Editing a minibinder against an integron gene cassette protein

The target was an integron gene cassette protein from Alphaproteobacteria: MNRSQSNAVFSANVVAIPAASARLMVFEPCHGWREAVMNRLEELVRLEFGWDGYRGVPVTLENATFALRMLEAVCGPNAEAPQIVPGASGDLQIEWHSLKGDIELHVRGPNSVHAWRHLVGKVEDGDNLELTNDFSAVAAWVKEQTEPNLAPATAAA

The starting binder was a 66-residue miniprotein: SLDGLRQALYSLLAFYPGMSPEDERAIREYLEHLTDDEEEIEAFLDRLSDYRLRRRIRRYWDEYGQ

Structure prediction before any mutation:
């Protein structure tokens, strides 16, 4: 009569998130941008048709998924969470604005990204790149312009 | 096409962070009289006070307006 326990088996991969995960969450500020980004992308893929007052479509799942993977490659643990703005055609913009300048990424599709950054005091044209797979330049921009750190050694002079 | 430009401008009105009321009004007025005339596009862009917004709309024009 007590033998009906536990045979409806979940595989071990269903069990998940033990005390070790809780300890890692003590360092959550290092990964706070990821949760904010995921929540925002979920909102954007769920937009209604016509969200823009015209014929806007939601951000595509392909673009949202790619954007998250790209951000995992360009944001260090201390990176400021970007602002994310939908485009009308399933595309999106990812932006950082700080006292040092601006970074804007336009995700047109997976592996089709226009990257722009502007540094305060420089010409408005900024630096422009067309990127597919290697986002290391953007990672460097994000670290330089948006991470809280003391001025570089040169600025300390 | 102008239809793509129209869609892009509406998305800015919905989600562009920190758009001033003056810039919003300029975009809405341009949308009422949407045109592919380059002189009118330049005049419209000159009304915008936010240079990032101008840059973004210029890129949309290059991508969708021609």
């Amino acid at each position: 009569m007590n033998r009906s326990q536990s045979n409806a088996v979940f595989s071990a991969n269903v069990v998940a998130i033990p005390a070790a995960s809780a300890r890692l969450m003590v360092f959550e500020p290092c990964h706070g941008w990821r949760e904010a980004v995921m929540n925002r992308l979920e909102e954007l893929v769920r937009l209604e048709f016509g969200w823009d007052g015209y014929r806007g479509v939601p951000v595509t799942l392909e673009n949202a998924t790619f954007a998250l993977r790209m951000l995992e490659a360009v944001c260090g643990p201390n990176a400021e969470a970007p602002q994310i703005v939908p485009g009308a055609s399933g595309d999106l913009q990812i932006e950082w604005h700080s006292l040092k300048g601006d970074i804007e990424l336009h995700v047109r599709g997976p592996n089709s990204v226009h990257a722009w950054r502007h540094l305060v005091g420089k010409v408005e044209d900024g630096d422009n790149l067309e990127l597919t797979n290697d986002f290391s330049a953007v990672a460097a921009w994000v670290k330089e312009q948006t991470e809280p750190n003391l001025a570089p050694a040169t600025a300390a002079a | 096409s102008l239809d793509g430009l129209r869609q892009a401008l509406y998305s800015l009105l919905a989600f562009y962070p920190g758009m001033s009321p003056e810039d919003e009004r300029a975009i809405r007025e341009y949308l009422e009289h949407l045109t592919d005339d380059e002189e009118e596009i330049e005049a419209f862009l000159d009304r915008l006070s936010d240079y990032r917004l101008r840059r973004r709309i210029r890129r949309y024009w290059d991508e969708y307006g021609q």

All structures and effects reported here were computed rather than measured.

The first variant, A8L+Y10F+F15Y, was predicted to disfavor binding. These edits in the binder's first helix enlarged an alanine, removed one aromatic hydroxyl and added another. Neither the starting binder nor the variant settled into a reliable position on the target, so there were no contacts to explain the decline.

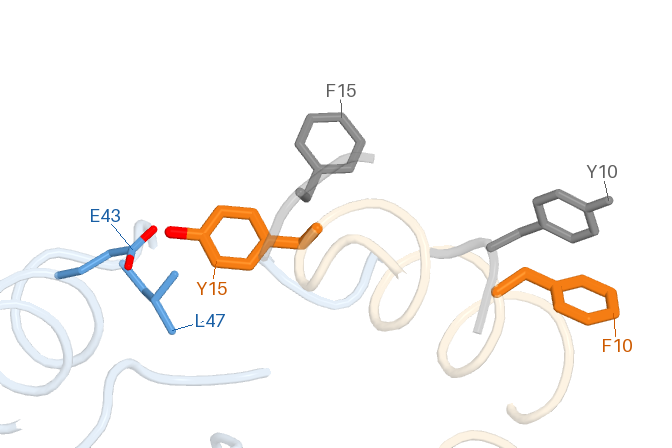
F15Y and Y10F near target E43 and L47, with the old binder laid onto the new pose, old side chains in gray, new ones in orange and target residues in blue. Dashes in these pictures mark polar contacts in a single prediction; the discussion ignores those that don't recur across predictions.

Introduced into the starting binder, F15H+R55W lowered the predicted affinity. The pair put a smaller, more polar ring in helix 1 and replaced a positive charge in helix 4 with a bulky indole. The placement remained uncertain.

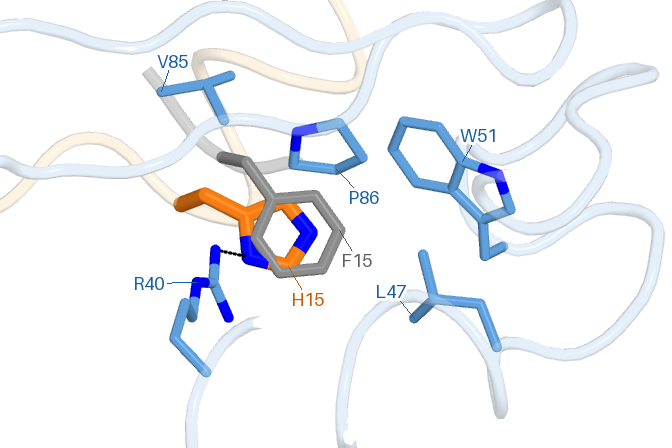
F15H with target R40, L47, W51, V85 and P86.

What R55F+Y60F did to predicted binding was reduce it. Both edits made helix 4 more hydrophobic, removing a charge and a hydroxyl, but the added nonpolar surface produced no dependable binding mode.

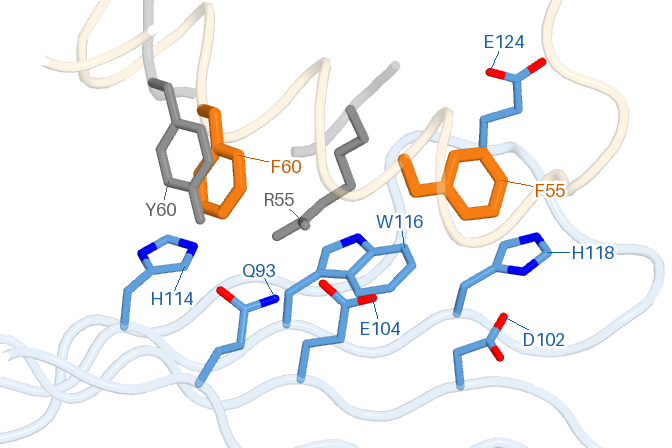
R55F and Y60F with target residues including Q93, E104, H114 and W116.

Taken as a set, Y10W+Y51R+R55Q appeared to disfavor binding in the prediction. It enlarged a ring in helix 1 and effectively moved a positive charge one turn along helix 4. Again, no trustworthy contacts emerged to account for the result.

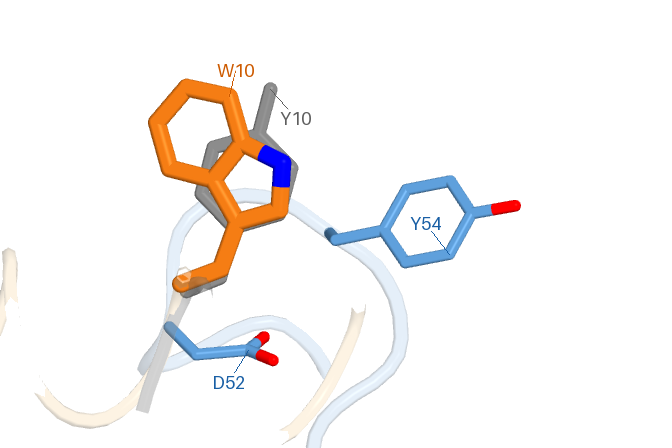
Y10W beside target D52 and Y54.

With Q7L+R59Q in the binder, the modelled affinity was compromised. Helix 1 traded an amide for a hydrocarbon side chain and helix 4 lost an arginine, while the binder's position stayed unresolved.

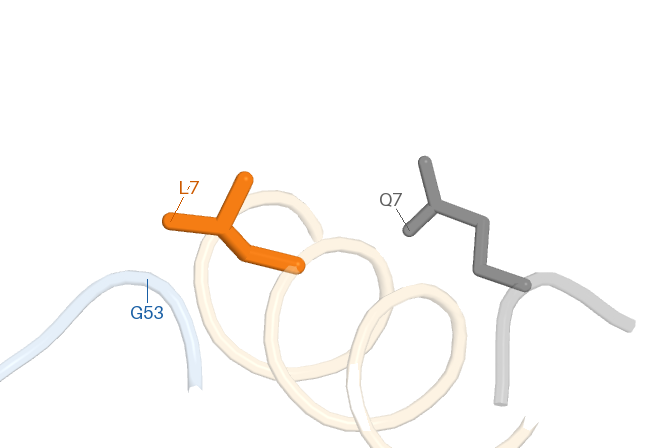
Q7L near target G53, with the old binder laid onto the new pose.

The computed effect of Y10F+S11Y+P17T was to weaken binding. This variant set two aromatic rings side by side in helix 1 and removed a loop proline. It did not dock convincingly either, and the starting binder remained the parent sequence.

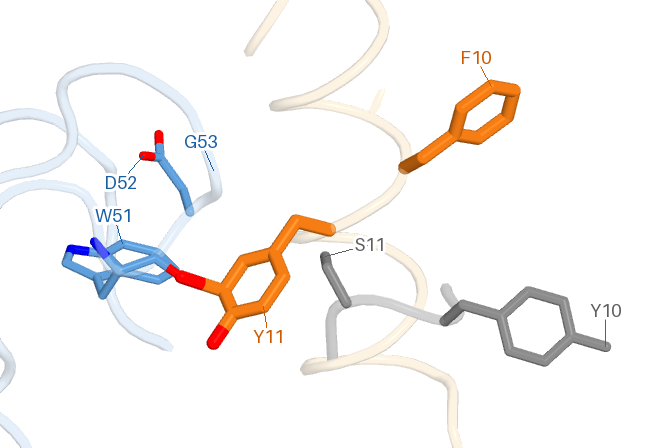
S11Y and Y10F near target W51, D52 and G53, with the old binder laid onto the new pose.

Taken together, D3E+R59Y was predicted to favor binding strongly, and the binder now had a well-defined pose. In helix 1, the new E3 packed against and hydrogen-bonded to target Y54 and formed a salt bridge with target R55, both in a loop. In helix 4, Y59 lay against target H106 and H114 and hydrogen-bonded to H106 and R108, all on strands.

Glutamate reaches one carbon farther than aspartate, and tyrosine offers both a flat ring and a hydroxyl to a histidine-rich patch. The two edits may thus have anchored separate helices, though their shares of the gain were unknown. Both entered the parent sequence.

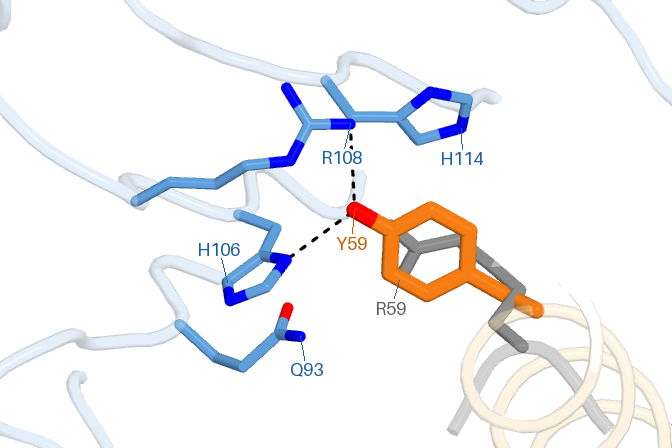
R59Y with target Q93, H106, R108 and H114.

Added to that parent, S11A+D50N gave a much improved predicted affinity. Binder A11 packed against target W51 and A88, just as the serine had. Alanine favors helices and brings no hydroxyl to a nonpolar contact, which may have helped. N50, in a binder loop, made no lasting contact, like the aspartate before it, and binder Y51 lost its hydrogen bond and packing with target H118. The contacts alone did not explain so large a gain. Both edits were carried forward.

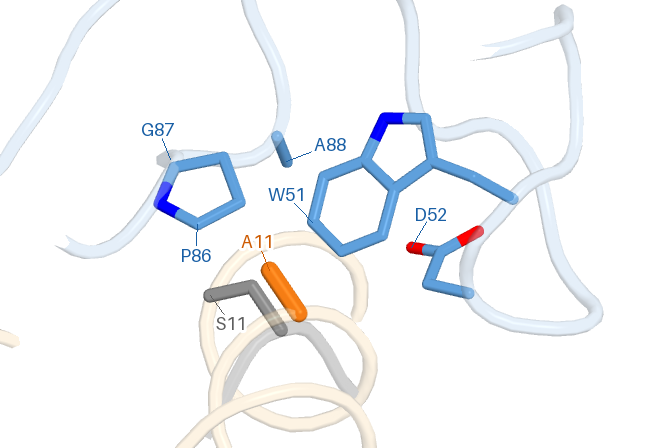
S11A with target W51, D52, P86, G87 and A88.

What E3F+Y60F did to modelled binding was reduce it sharply, leaving no reliable pose. Phenylalanine could supply neither the hydrogen bond to target Y54 nor the salt bridge to target R55 that binder E3 had made. Binder Y60 had only grazed target Q93, so the lost glutamate seemed the likelier cause, although it was not tested alone.

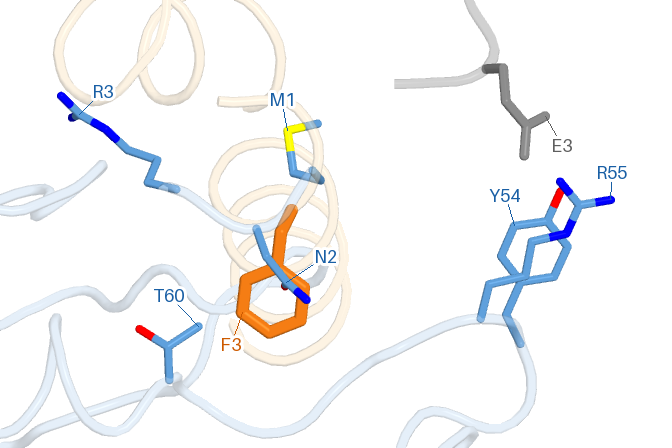
E3F with target residues including Y54 and R55, with the variant laid onto the earlier design's pose.

As a group, E3K+R56Q+Y60R appeared to disfavor binding strongly, and the predicted pose changed. Binder K3 paired with target E80 in place of the glutamate's partners, Y54 and R55. Binder R56 had packed on target Q93 and bridged E95 and E104, whereas the neutral Q56 held no stable contact. Position 60 went from brushing target Q93 to resting on Y54. Removing complementary charges from both helices probably undermined the earlier arrangement.

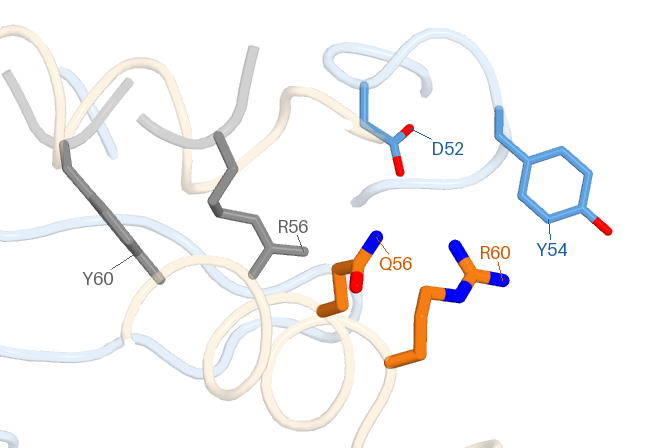
Y60R and R56Q, with target D52 and Y54 drawn and the old binder laid onto the new pose.

Introduced into the parent sequence, P17R+R52E+R56S severely compromised the predicted affinity, and the pose became uncertain. Binder R52 had packed on target H97 and D102 and formed a salt bridge with D102, so a glutamate there would face a like charge. Serine at 56 gave up the bridges to target E95 and E104, while the loop proline had merely skimmed target Q83. The result suggested that these acidic strands need positive partners.

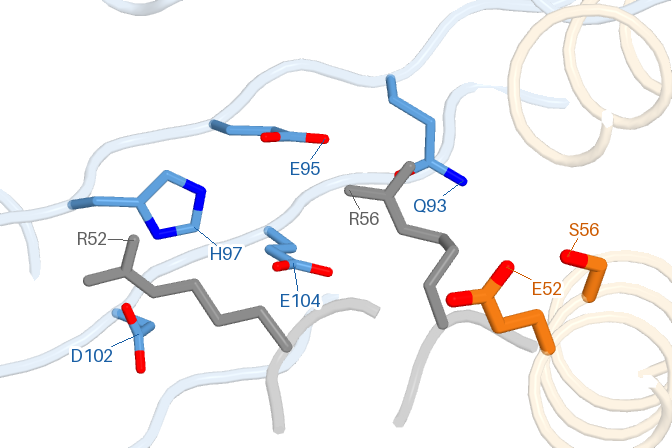
R52E and R56S with target Q93, E95, H97, D102 and E104, with the variant laid onto the earlier design's pose.

Relative to the parent sequence, F15Y+E32A+Y51K improved predicted binding. The ring at binder position 15 shifted its packing from target W51 and P86 to V85 and P86. Binder Y51 had hydrogen-bonded to target D102 and packed on E124, and K51 instead formed a salt bridge with E124. Nearby, binder R52 stopped packing on D102 but kept its salt bridge. Position 32, in helix 2, had no steady contact either way.

Another positive charge facing an acidic surface was a plausible source of the gain, but no edit was isolated. All three joined the parent sequence.

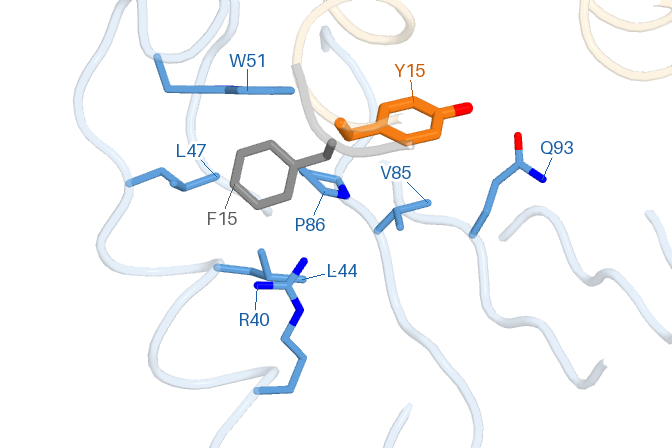
F15Y with target residues including L47, W51, V85 and P86.

Taken together, Y15K+R55H+Y60V was predicted to disfavor binding heavily, with the binder in a different pose. Binder K15 lost the ring's packing on target V85 and P86. Binder R55 had bridged target E104 and lain against W116; the shorter, mostly neutral histidine touched both but formed no salt bridge. V60 lost the faint contact with target Q93. Giving up a hydrophobic contact and a charge pair together probably accounted for much of the drop.

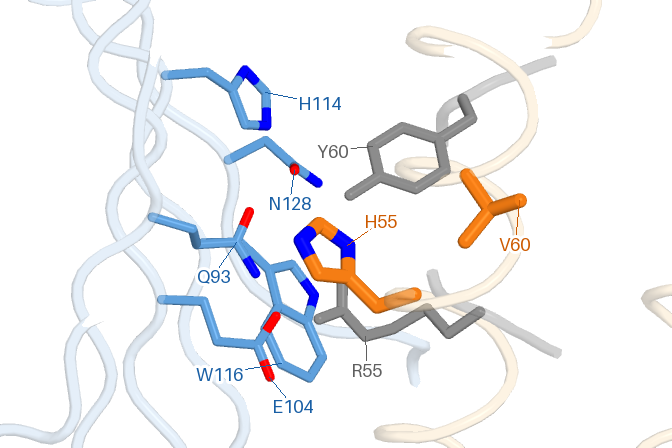
R55H and Y60V with target Q93, E104, H114, W116 and N128.

Placed in helix 1, G4A+Q7G gave a far weaker computed affinity. Binder Q7 had packed on target Y54, but glycine only brushed D52, Y54 and A88, and binder A11 lost its contact with target A88. Position 4 had no regular partner before or after. Glycine removes packing surface and tends to loosen a helix, and either effect could have contributed.

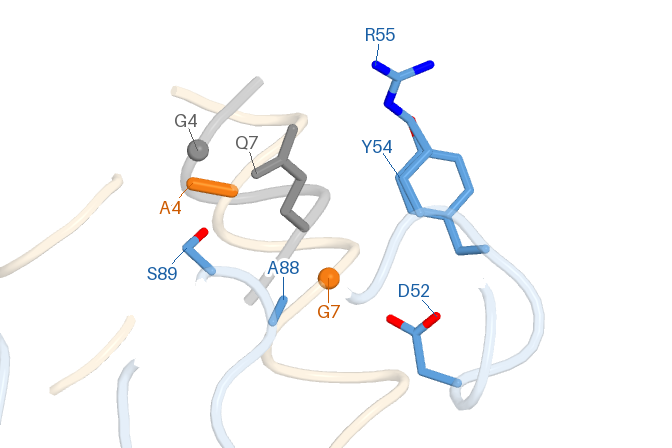
Q7G and G4A with target D52, Y54, R55, A88 and S89.

What A11L+A14L+E63K did to expected binding was cut it steeply, and no dependable pose remained. The binder's two alanines had sat against target W51, with A11 also touching A88 and A14 touching D52. Leucines may have been too bulky for that close fit. In helix 4, binder E63 had packed on target R108 and formed a salt bridge with it, an attraction that lysine would turn into repulsion. Crowding and charge reversal could not be separated.

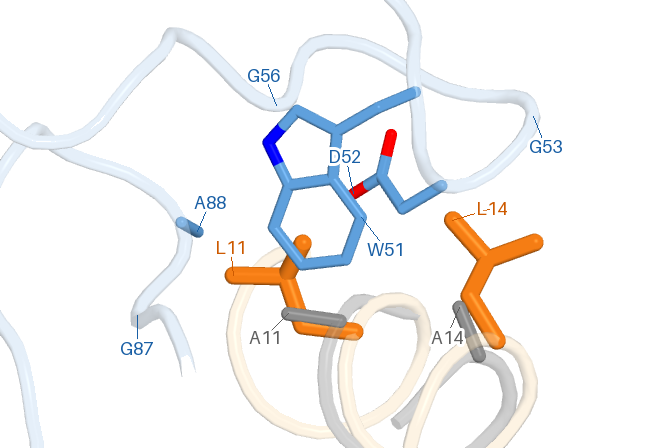
A11L and A14L with target residues including W51, D52 and A88, with the variant laid onto the earlier design's pose.

As a pair, Q7G+L12I appeared to disfavor binding in the prediction, though less severely than G4A+Q7G. Glycine again replaced the packing on target Y54 with glancing contacts, while binder position 12 made no stable contact as either residue. This time binder Y10 gained packing on target D52, perhaps softening the loss. Two declines sharing Q7G suggested that the glutamine was useful.

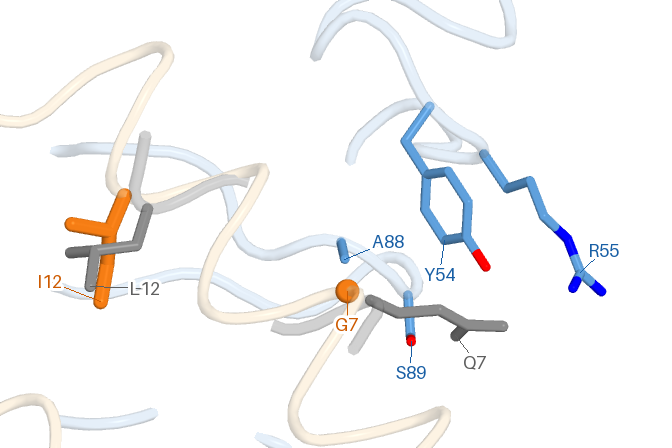
Q7G and L12I with target Y54, R55, A88 and S89.

Introduced into the binder, M19L+D46A left the predicted affinity about the same. Position 19, in a loop, and position 46, in helix 3, had no sustained contact with the target before or after, which fitted their tolerance of these edits. The parent sequence was retained.

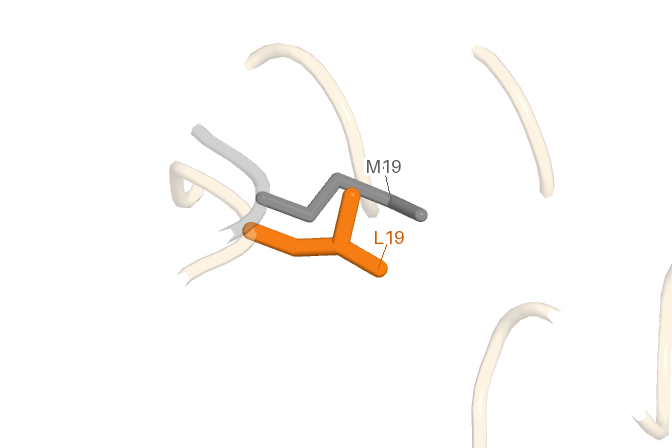
M19L, with no target residue close enough to be drawn.

The modelled effect of Q7Y+A11N+K51R was a large reduction in binding, along with a changed pose. Binder Y7 packed on target G53 instead of Y54, and N11 lost the alanine's contacts with W51 and A88. Binder R51 bridged target D102 and packed on H118 and E124, replacing the lysine's salt bridge to E124. Since that edit conserved the charge, the larger side chains in helix 1 were the more likely trouble, consistent with limited room at position 11.

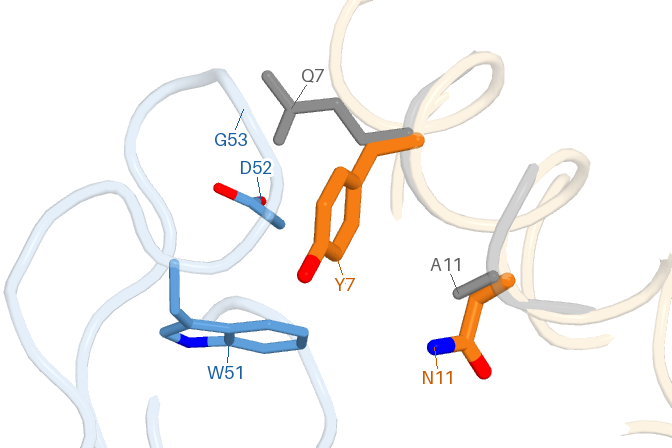
Q7Y and A11N near target W51, D52 and G53, with the old binder laid onto the new pose.

Taken as a set, E3P+Y10W+R56H was predicted to disfavor binding strongly, and the binder could no longer be placed reliably. Proline could not reproduce binder E3's bonds to target Y54 and R55, and tryptophan enlarged a ring that had already packed on Y54. Histidine lacked the reach and dependable charge with which binder R56 had bridged target E95 and E104. Any of these could have contributed.

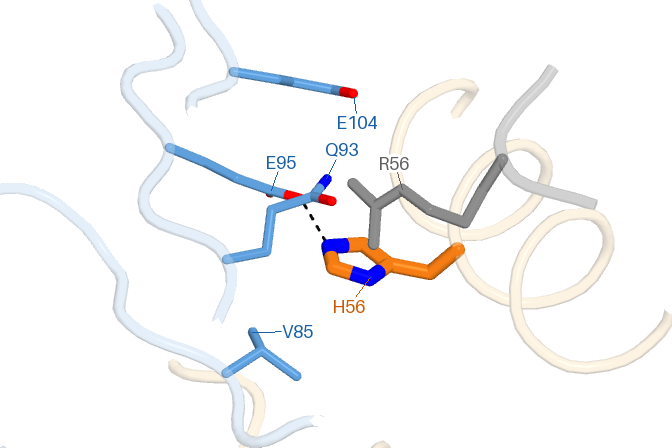
R56H with target V85, Q93, E95 and E104.

The best design overall carried D3E+S11A+F15Y+E32A+D50N+Y51K+R59Y. It had a confidently modelled interface and was predicted to bind far better than the starting binder: SLEGLRQALYALLAYYPGMSPEDERAIREYLAHLTDDEEEIEAFLDRLSNKRLRRRIRYYWDEYGQ

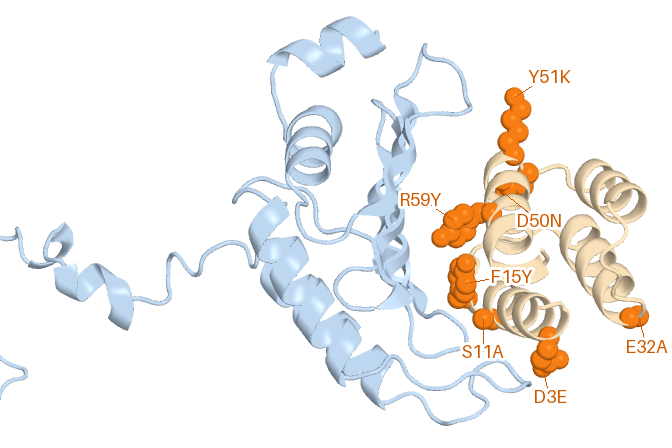
The final complex, with the target in pale blue, the binder in pale orange and side chains that differ from the start as orange spheres.

The predictions favored a binder that met this target with two helices. On helix 1, they favored glutamate at position 3 to engage target Y54 and R55, with binder R6, Q7 and Y10 packing on Y54. Small alanines at 11 and 14 fitted against target W51, and an aromatic ring at 15 covered target V85 and P86.

On helix 4, they favored long, positive side chains facing the target's acids: binder K51 with E124, R52 with D102, R55 with E104, and R56 with E95 and E104. The three arginines also packed on target H97, W116 and Q93, respectively. Farther along, the preferred pattern was tyrosine at 59 against target H106 and H114, and glutamate at 63 opposite target R108.

The predictions argued against removing or reversing these charges, enlarging the alanines beside target W51, placing glycine at binder position 7, or giving up the ring at 15. Because edits always came in groups, these preferences were inferences from combined outcomes and modelled contacts.